Substitutions in a minibinder against a bacterial plasmid stabilisation system protein

The starting design was a 93-residue minibinder, modelled with two helices and a loop resting against a largely helical face of its target, a bacterial plasmid stabilisation system protein. All structures and binding outcomes described here were computed rather than measured.

Target sequence: MTLPQLEHPEAVAEFDAAVHWYEEQEPGVGLALIDRAQRARHDIADWPSAAPPFTTAGDGTVIRSRAVHGYPYRIVYAVEREAILILAYAHDRREPGYWLHRLND

Starting binder sequence: NESDDINIEKTTRLIVKVLIYRQAKKFGKKVKDLTEEDIEKAREKSRKEAVKAIKKYFKEYGVDFSDEQAEELFNITFDALIENPEEAKPFEN

Structure prediction before any mutation:
């Protein structure tokens, strides 16, 4: 059984911006990012709890992450009873936890 | 949206947005400023790469689209994005 993945609007926006930025650098590199992120989302769907906990939110929610191979991004997510919440496509240089407020949206 | 965690429609839309933006940039224009002639040229120049990308994406999930099916999805998605400029906003600048 594969849980649906629900993406926070801010995660969608930051991923779109990242794809745009890479495509500005070189044609095709943004398309490759789409592909690599989709592979990471597929792994999350198949093995939502295989990655070790990345951190725990103040309400006890376990936060996990998965690398987007070839890019300095991680998909930050939480596994809920009925869905996987995609909280961020976090660039490695962003301050850890900048996405925590997205759990409450 | 019965499509699950993959959100096939969303990913297809992003692929097509990337291609539309690339063509608008080559014309030196924002997407909103494309003429009807520009739009059709952008569609034609994007078609082959879009079909290839769409077929690759779905094949990874066990769906083997024909060129015709992928082209139909491309055209529907392309038209939707051209008619709805707000969905193209990240790529308008």
């Amino acid at each position: 059984m594969t849980l649906p993945q629900l993406e926070h609007p801010e995660a969608v926006a930051e991923f779109d911006a990242a794809v745009h930025w890479y495509e500005e650098q070189e044609p095709g590199v943004g398309l490759a990012l789409i592909d690599r992120a989709q592979r990471a989302r597929h792994d999350i769907a198949d093995w939502p709890s295989a990655a070790p906990p990345f951190t725990t939110a103040g309400d006890g929610t376990v936060i996990r992450s998965r690398a987007v191979h070839g890019y300095p991004y991680r998909i930050v997510y939480a596994v809920e009873r009925e869905a996987i919440l995609i909280l961020a496509y976090a660039h490695d240089r962003r301050e850890p936890g900048y996405w925590l407020h997205r759990l409450n949206d | 949206n019965e499509s699950d965690d993959i959100n096939i429609e969303k990913t297809t839309r992003l692929i097509v947005k990337v291609l539309i933006y690339r063509q608008a940039k080559k014309f030196g224009k924002k997407v909103k400023d494309l003429t009807e002639e520009d739009i059709e040229k952008a569609r034609e120049k994007s078609r082959k790469e879009a079909v290839k990308a769409i077929k690759k994406y779905f094949k990874e999930y066990g769906v083997d689209f024909s060129d015709e099916q992928a082209e139909e999805l491309f055209n529907i998605t392309f038209d939707a994005l051209i008619e709805n400029p707000e969905e193209a906003k990240p790529f308008e600048n």

On the binder's first helix, Leu14, Ile15 and Val18 covered a hydrophobic patch formed by target Phe15, Val19, Leu31 and Ile34. Binder Lys17, Arg22 and Lys25 made salt bridges with target Asp16, Glu23 and Glu24, respectively. From the second helix, Tyr57 and Tyr61 hydrogen-bonded to target Gln38. Each variant was compared with the parent sequence, meaning the best design up to that point.

Changing aspartate 4 to threonine seemed to leave predicted affinity intact. Neither side chain made lasting contact from this spot on the first helix. The pose shifted, gaining some contacts and losing others, and the parent sequence stayed unchanged.

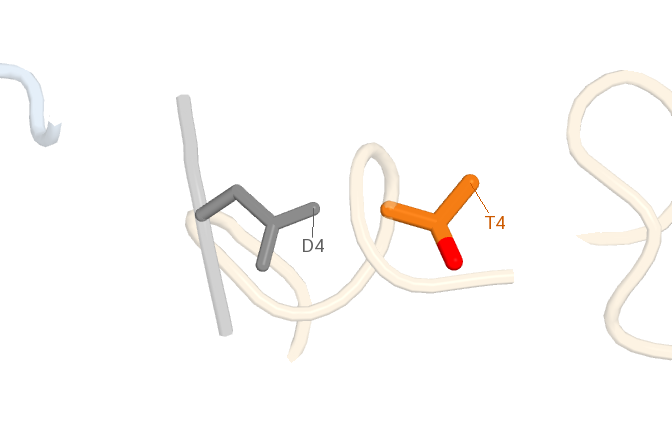
Aspartate 4 (gray) to threonine (orange), with the old binder overlaid on the new pose and no target residue (otherwise blue) near enough to draw. Only one of the repeated predictions is pictured each time, with dashes for its possible hydrogen bonds; the text counts only contacts that most of the models share.

Substituting asparagine 7 to methionine was expected to strengthen the complex. Asparagine had no stable partner, whereas methionine reached from the first helix to target Gln5, Glu7 and Arg41. Its flexible chain may have suited their nonpolar stretches, although binder Tyr61 lost its hydrogen bond to target Gln38. Met7 was carried forward.

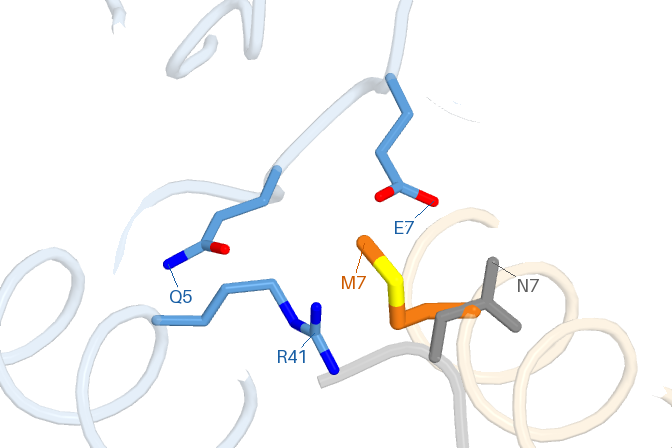
Asparagine 7 to methionine, with target Gln5, Glu7 and Arg41.

In the predictions, leucine 14 to phenylalanine appeared to compromise binding. The ring retained target Phe15, Asp16 and Ile34 but exchanged Val19 for Val12, and binder Lys56 lost its salt bridge to target Asp35. The patch may have fitted leucine's shape better, and Leu14 stayed.

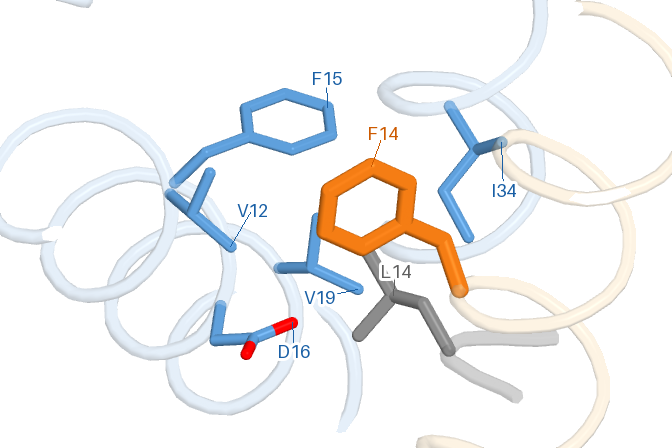
Leucine 14 to phenylalanine, with target Val12, Phe15, Asp16, Val19 and Ile34.

Taken alone, the glutamate 92 to leucine variant was predicted to bind about as tightly as the parent sequence. Neither residue engaged the target consistently from this loop position, and the substitution was not kept.

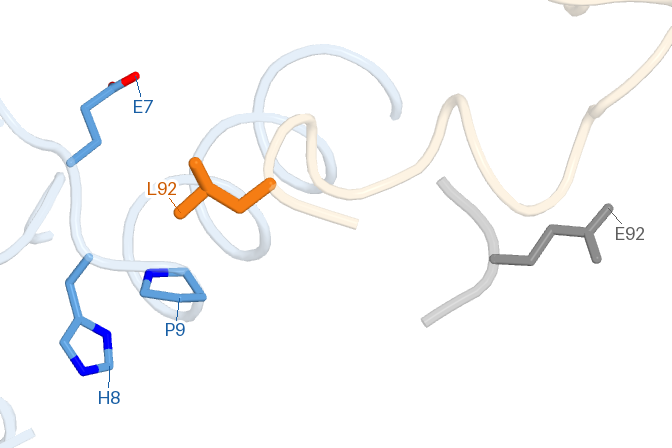
Glutamate 92 to leucine, with the old binder overlaid on the new pose, near target Glu7, His8 and Pro9.

Changing arginine 22 to asparagine seemed to preserve modelled affinity. On the first helix, a salt bridge to target Glu23 and contact with Pro27 gave way to hydrogen bonding and packing against Glu23. A neutral polar partner apparently sufficed, but the parent sequence retained arginine.

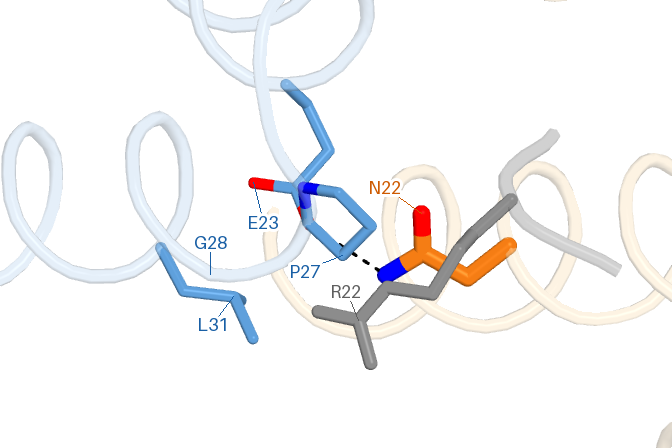
Arginine 22 to asparagine, with target Glu23, Pro27, Gly28 and Leu31.

A stronger complex was expected from phenylalanine 91 to leucine. In the binder's loop, the ring had leaned on target His20. Leucine instead lay against target Ala13 and Asp16, with a backbone hydrogen bond to Asp16, while binder Lys17 and Val18 picked up contact with His20. The smaller side chain perhaps let the loop settle more comfortably. Leu91 joined the parent sequence.

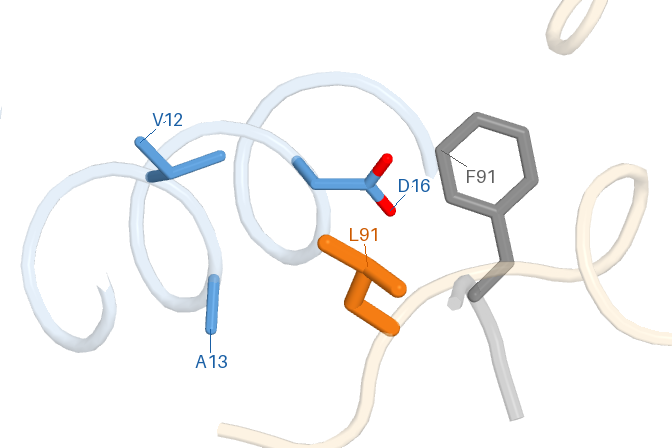
Phenylalanine 91 to leucine, with the old binder overlaid on the new pose, beside target Val12, Ala13 and Asp16.

As computed, proline 90 to serine appeared to impair binding. Proline had rested against target His20, but serine found no lasting partner, and binder Val18 also lost touch with that histidine. Proline's ring probably supplied both packing surface and loop rigidity, and it was retained.

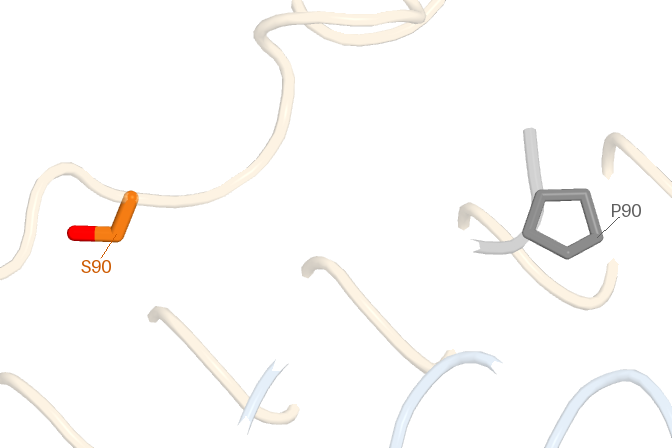
Proline 90 to serine, with the old binder overlaid on the new pose and no target residue within drawing distance.

The leucine 14 to methionine variant was predicted to bind less tightly than the parent sequence. Methionine still met target Phe15 and Ile34 but lost Asp16, and packing was lost elsewhere along the first helix. Since phenylalanine had also fared worse, leucine's branched shape seemed to matter beyond hydrophobicity. Leu14 remained.

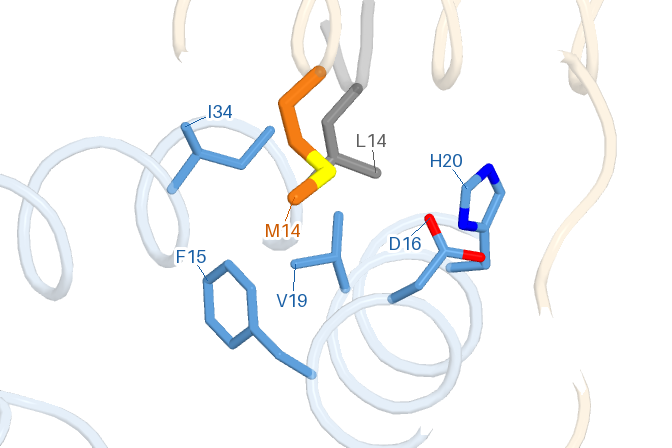
Leucine 14 to methionine, with target Phe15, Asp16, Val19, His20 and Ile34.

Substituting serine 3 to threonine seemed to leave computed affinity where it was. Both residues touched target Pro4 from the start of the first helix, so the added methyl group found no new partner. Serine stayed.

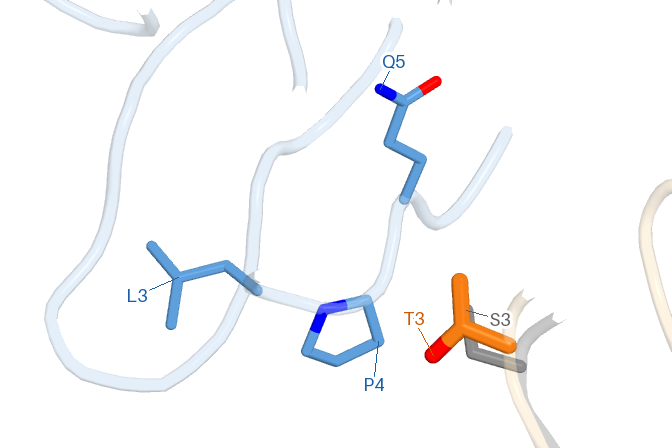
Serine 3 to threonine, with target Leu3, Pro4 and Gln5.

Changing methionine 7 to serine was expected to leave the complex about as stable. Contact with target Arg41 disappeared, as did the hold of binder Tyr61 on target Gln38, while binder Asn93 gained target Ala13. This tolerance suggested that methionine's packing could not fully explain its earlier advantage over asparagine. Met7 remained in the parent sequence.

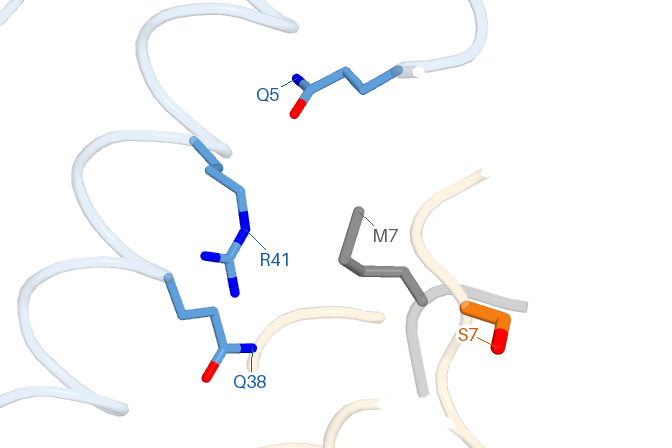
Methionine 7 to serine, with target Gln5, Gln38 and Arg41.

In the models, asparagine 93 to histidine appeared neutral for binding. The binder's terminal residue lay against target Glu14 in either form, and the substitution was set aside.

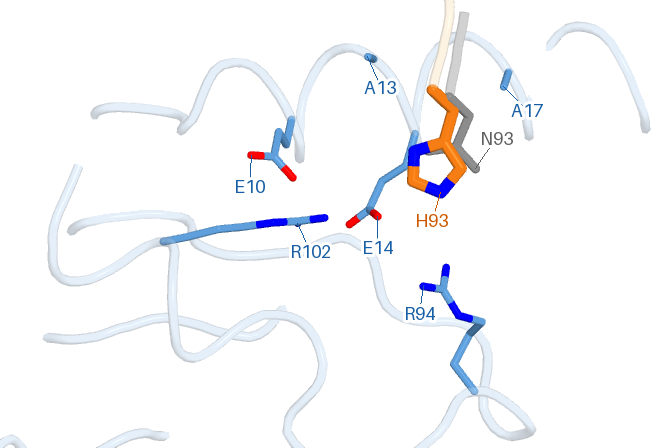
Asparagine 93 to histidine, with target Glu10, Ala13, Glu14, Ala17, Arg94 and Arg102.

On its own, tyrosine 61 to serine gave a variant predicted to bind about as well as the parent sequence. Tyrosine had packed against target Gln38 and hydrogen-bonded to it, whereas serine only grazed it. Those second-helix contacts apparently contributed little, though tyrosine was retained.

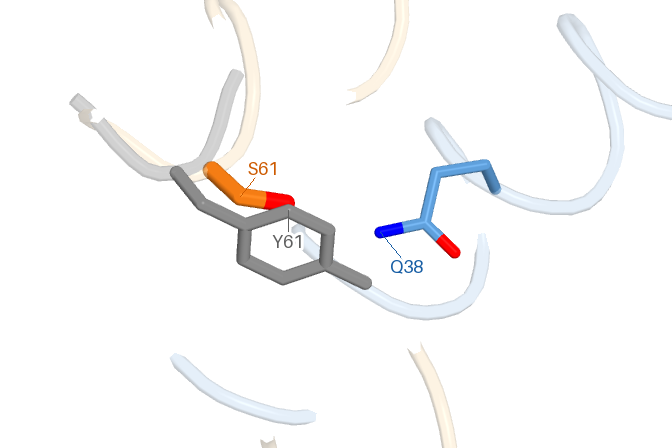
Tyrosine 61 to serine, with target Gln38.

Changing tyrosine 61 to histidine seemed to leave predicted affinity intact. Histidine preserved the hydrogen bond to target Gln38 without the packing, again suggesting a permissive position. The parent sequence was unchanged.

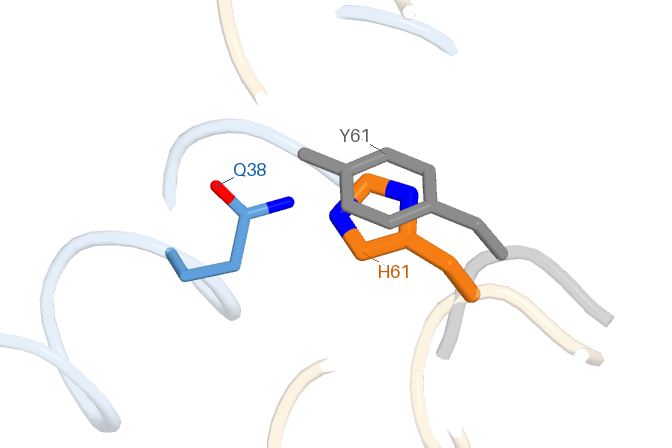
Tyrosine 61 to histidine, with target Gln38.

Substituting glutamate 60 to serine was expected to strengthen the complex. On the second helix, glutamate had formed a salt bridge with target Arg39 but also sat near the negatively charged Asp35. Serine instead nestled against target His42, making hydrogen bonds that included one through the backbone, and binder Lys56 gained packing with target Asp35. Relief of repulsion and the new bonds plausibly outweighed the lost salt bridge. Ser60 was carried forward.

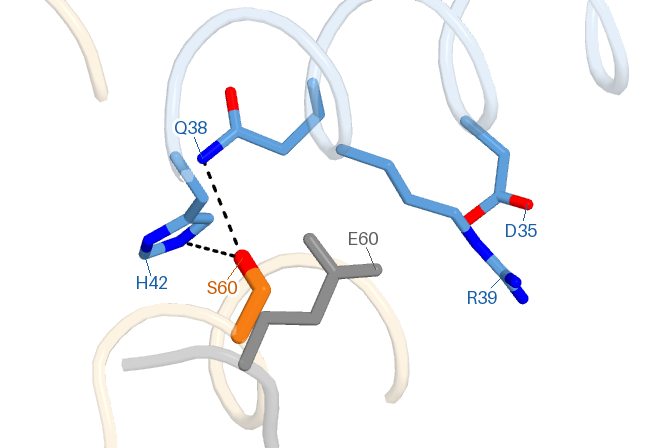
Glutamate 60 to serine, with target Asp35, Gln38, Arg39 and His42.

According to the predictions, lysine 17 to asparagine appeared to boost binding. This first-helix position traded a salt bridge with target Asp16 for packing against His20. Nearby, binder Ile15 moved from target Ile34 to Leu31, binder Ala88 reached target His20, and binder Lys25 lost its salt bridge to target Glu24. These mixed changes did not clearly explain the gain. Asn17 entered the parent sequence.

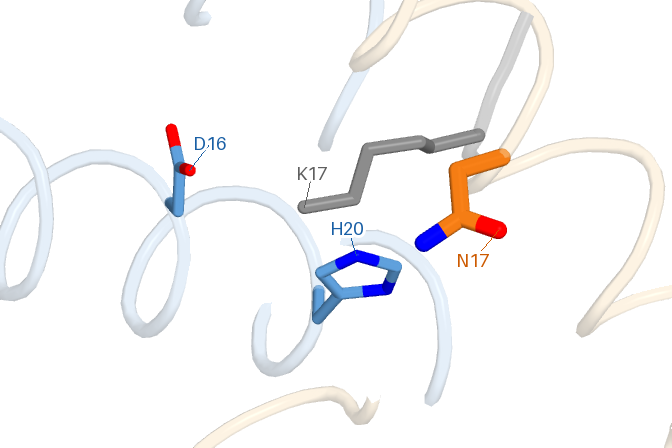
Lysine 17 to asparagine, with target Asp16 and His20.

Taken alone, the threonine 11 to phenylalanine variant was predicted to bind far less tightly than the parent sequence. Threonine had only brushed target Ile34, while the ring extended from the first helix to target Glu7, Phe15 and Arg41. The added contacts did not account for the loss, though such bulk may have hindered the seating of the helix. Threonine was retained.

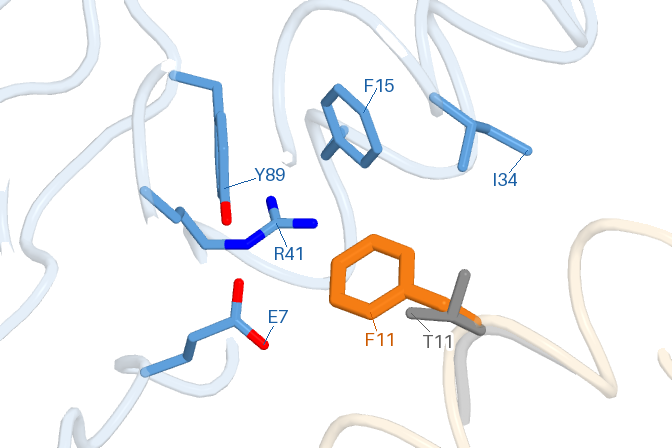
Threonine 11 to phenylalanine, with target Glu7, Phe15, Ile34, Arg41 and Tyr89.

Changing tyrosine 57 to leucine seemed to enhance modelled affinity. Both side chains lay against target Gln38 from the second helix, so the benefit may have been indirect, with the smaller residue allowing a closer fit elsewhere. Binder Ser3 gained a hydrogen bond to the backbone of target Gln5, and binder Ile15 and Tyr61 met target Ile34 and His42, respectively. Leu57 was kept.

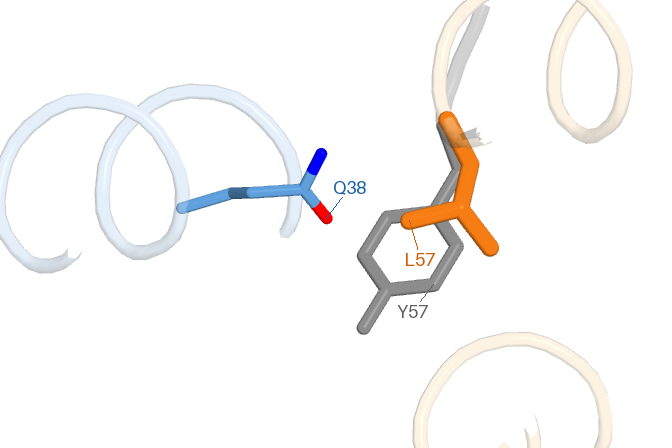
Tyrosine 57 to leucine, with target Gln38.

The best design overall combined Met7, Asn17, Leu57, Ser60 and Leu91. It ranked far above the starting design, and its interface was predicted with confidence.

Final binder sequence: NESDDIMIEKTTRLIVNVLIYRQAKKFGKKVKDLTEEDIEKAREKSRKEAVKAIKKLFKSYGVDFSDEQAEELFNITFDALIENPEEAKPLEN

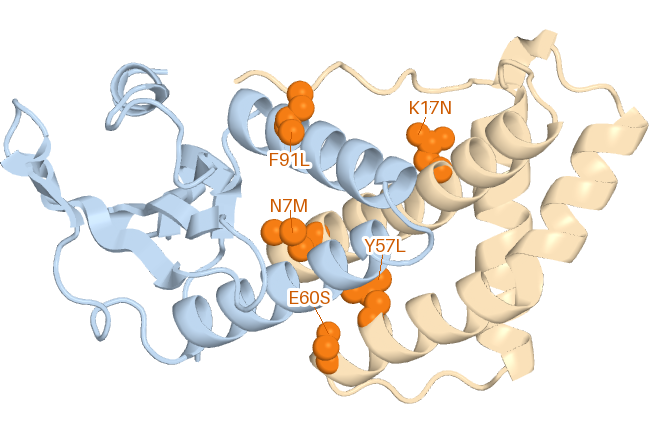
The whole final complex, with the target pale blue, the binder pale orange and side chains that differ from the start as orange spheres.

The predictions favored a first helix that laid aliphatic side chains, Leu14, Ile15, Val18 and Leu19, across target Phe15, Val19, Leu31 and Ile34. Around that core, binder Lys10, Arg22, Lys56 and Glu92 paired with target Glu7, Glu23, Asp35 and Arg94, while binder Tyr21 and Ala88 met target His20. Salt bridges were not always needed, since asparagine matched arginine at binder position 22 and outperformed lysine at 17.

Elsewhere on the binder, the models preferred leucine to the original aromatic residues at 57, against target Gln38, and at 91, which ended beside target Ala17, Ala18 and Trp21. They favored a small, neutral hydrogen-bonding residue at 60, facing target His42, and accepted methionine or serine at 7. Binder positions 3, 4, 61, 92 and 93 tolerated the substitutions tried. The predictions argued against an acidic residue at 60, serine in place of Pro90, phenylalanine or methionine in place of Leu14 and, most strongly, a bulky ring at 11.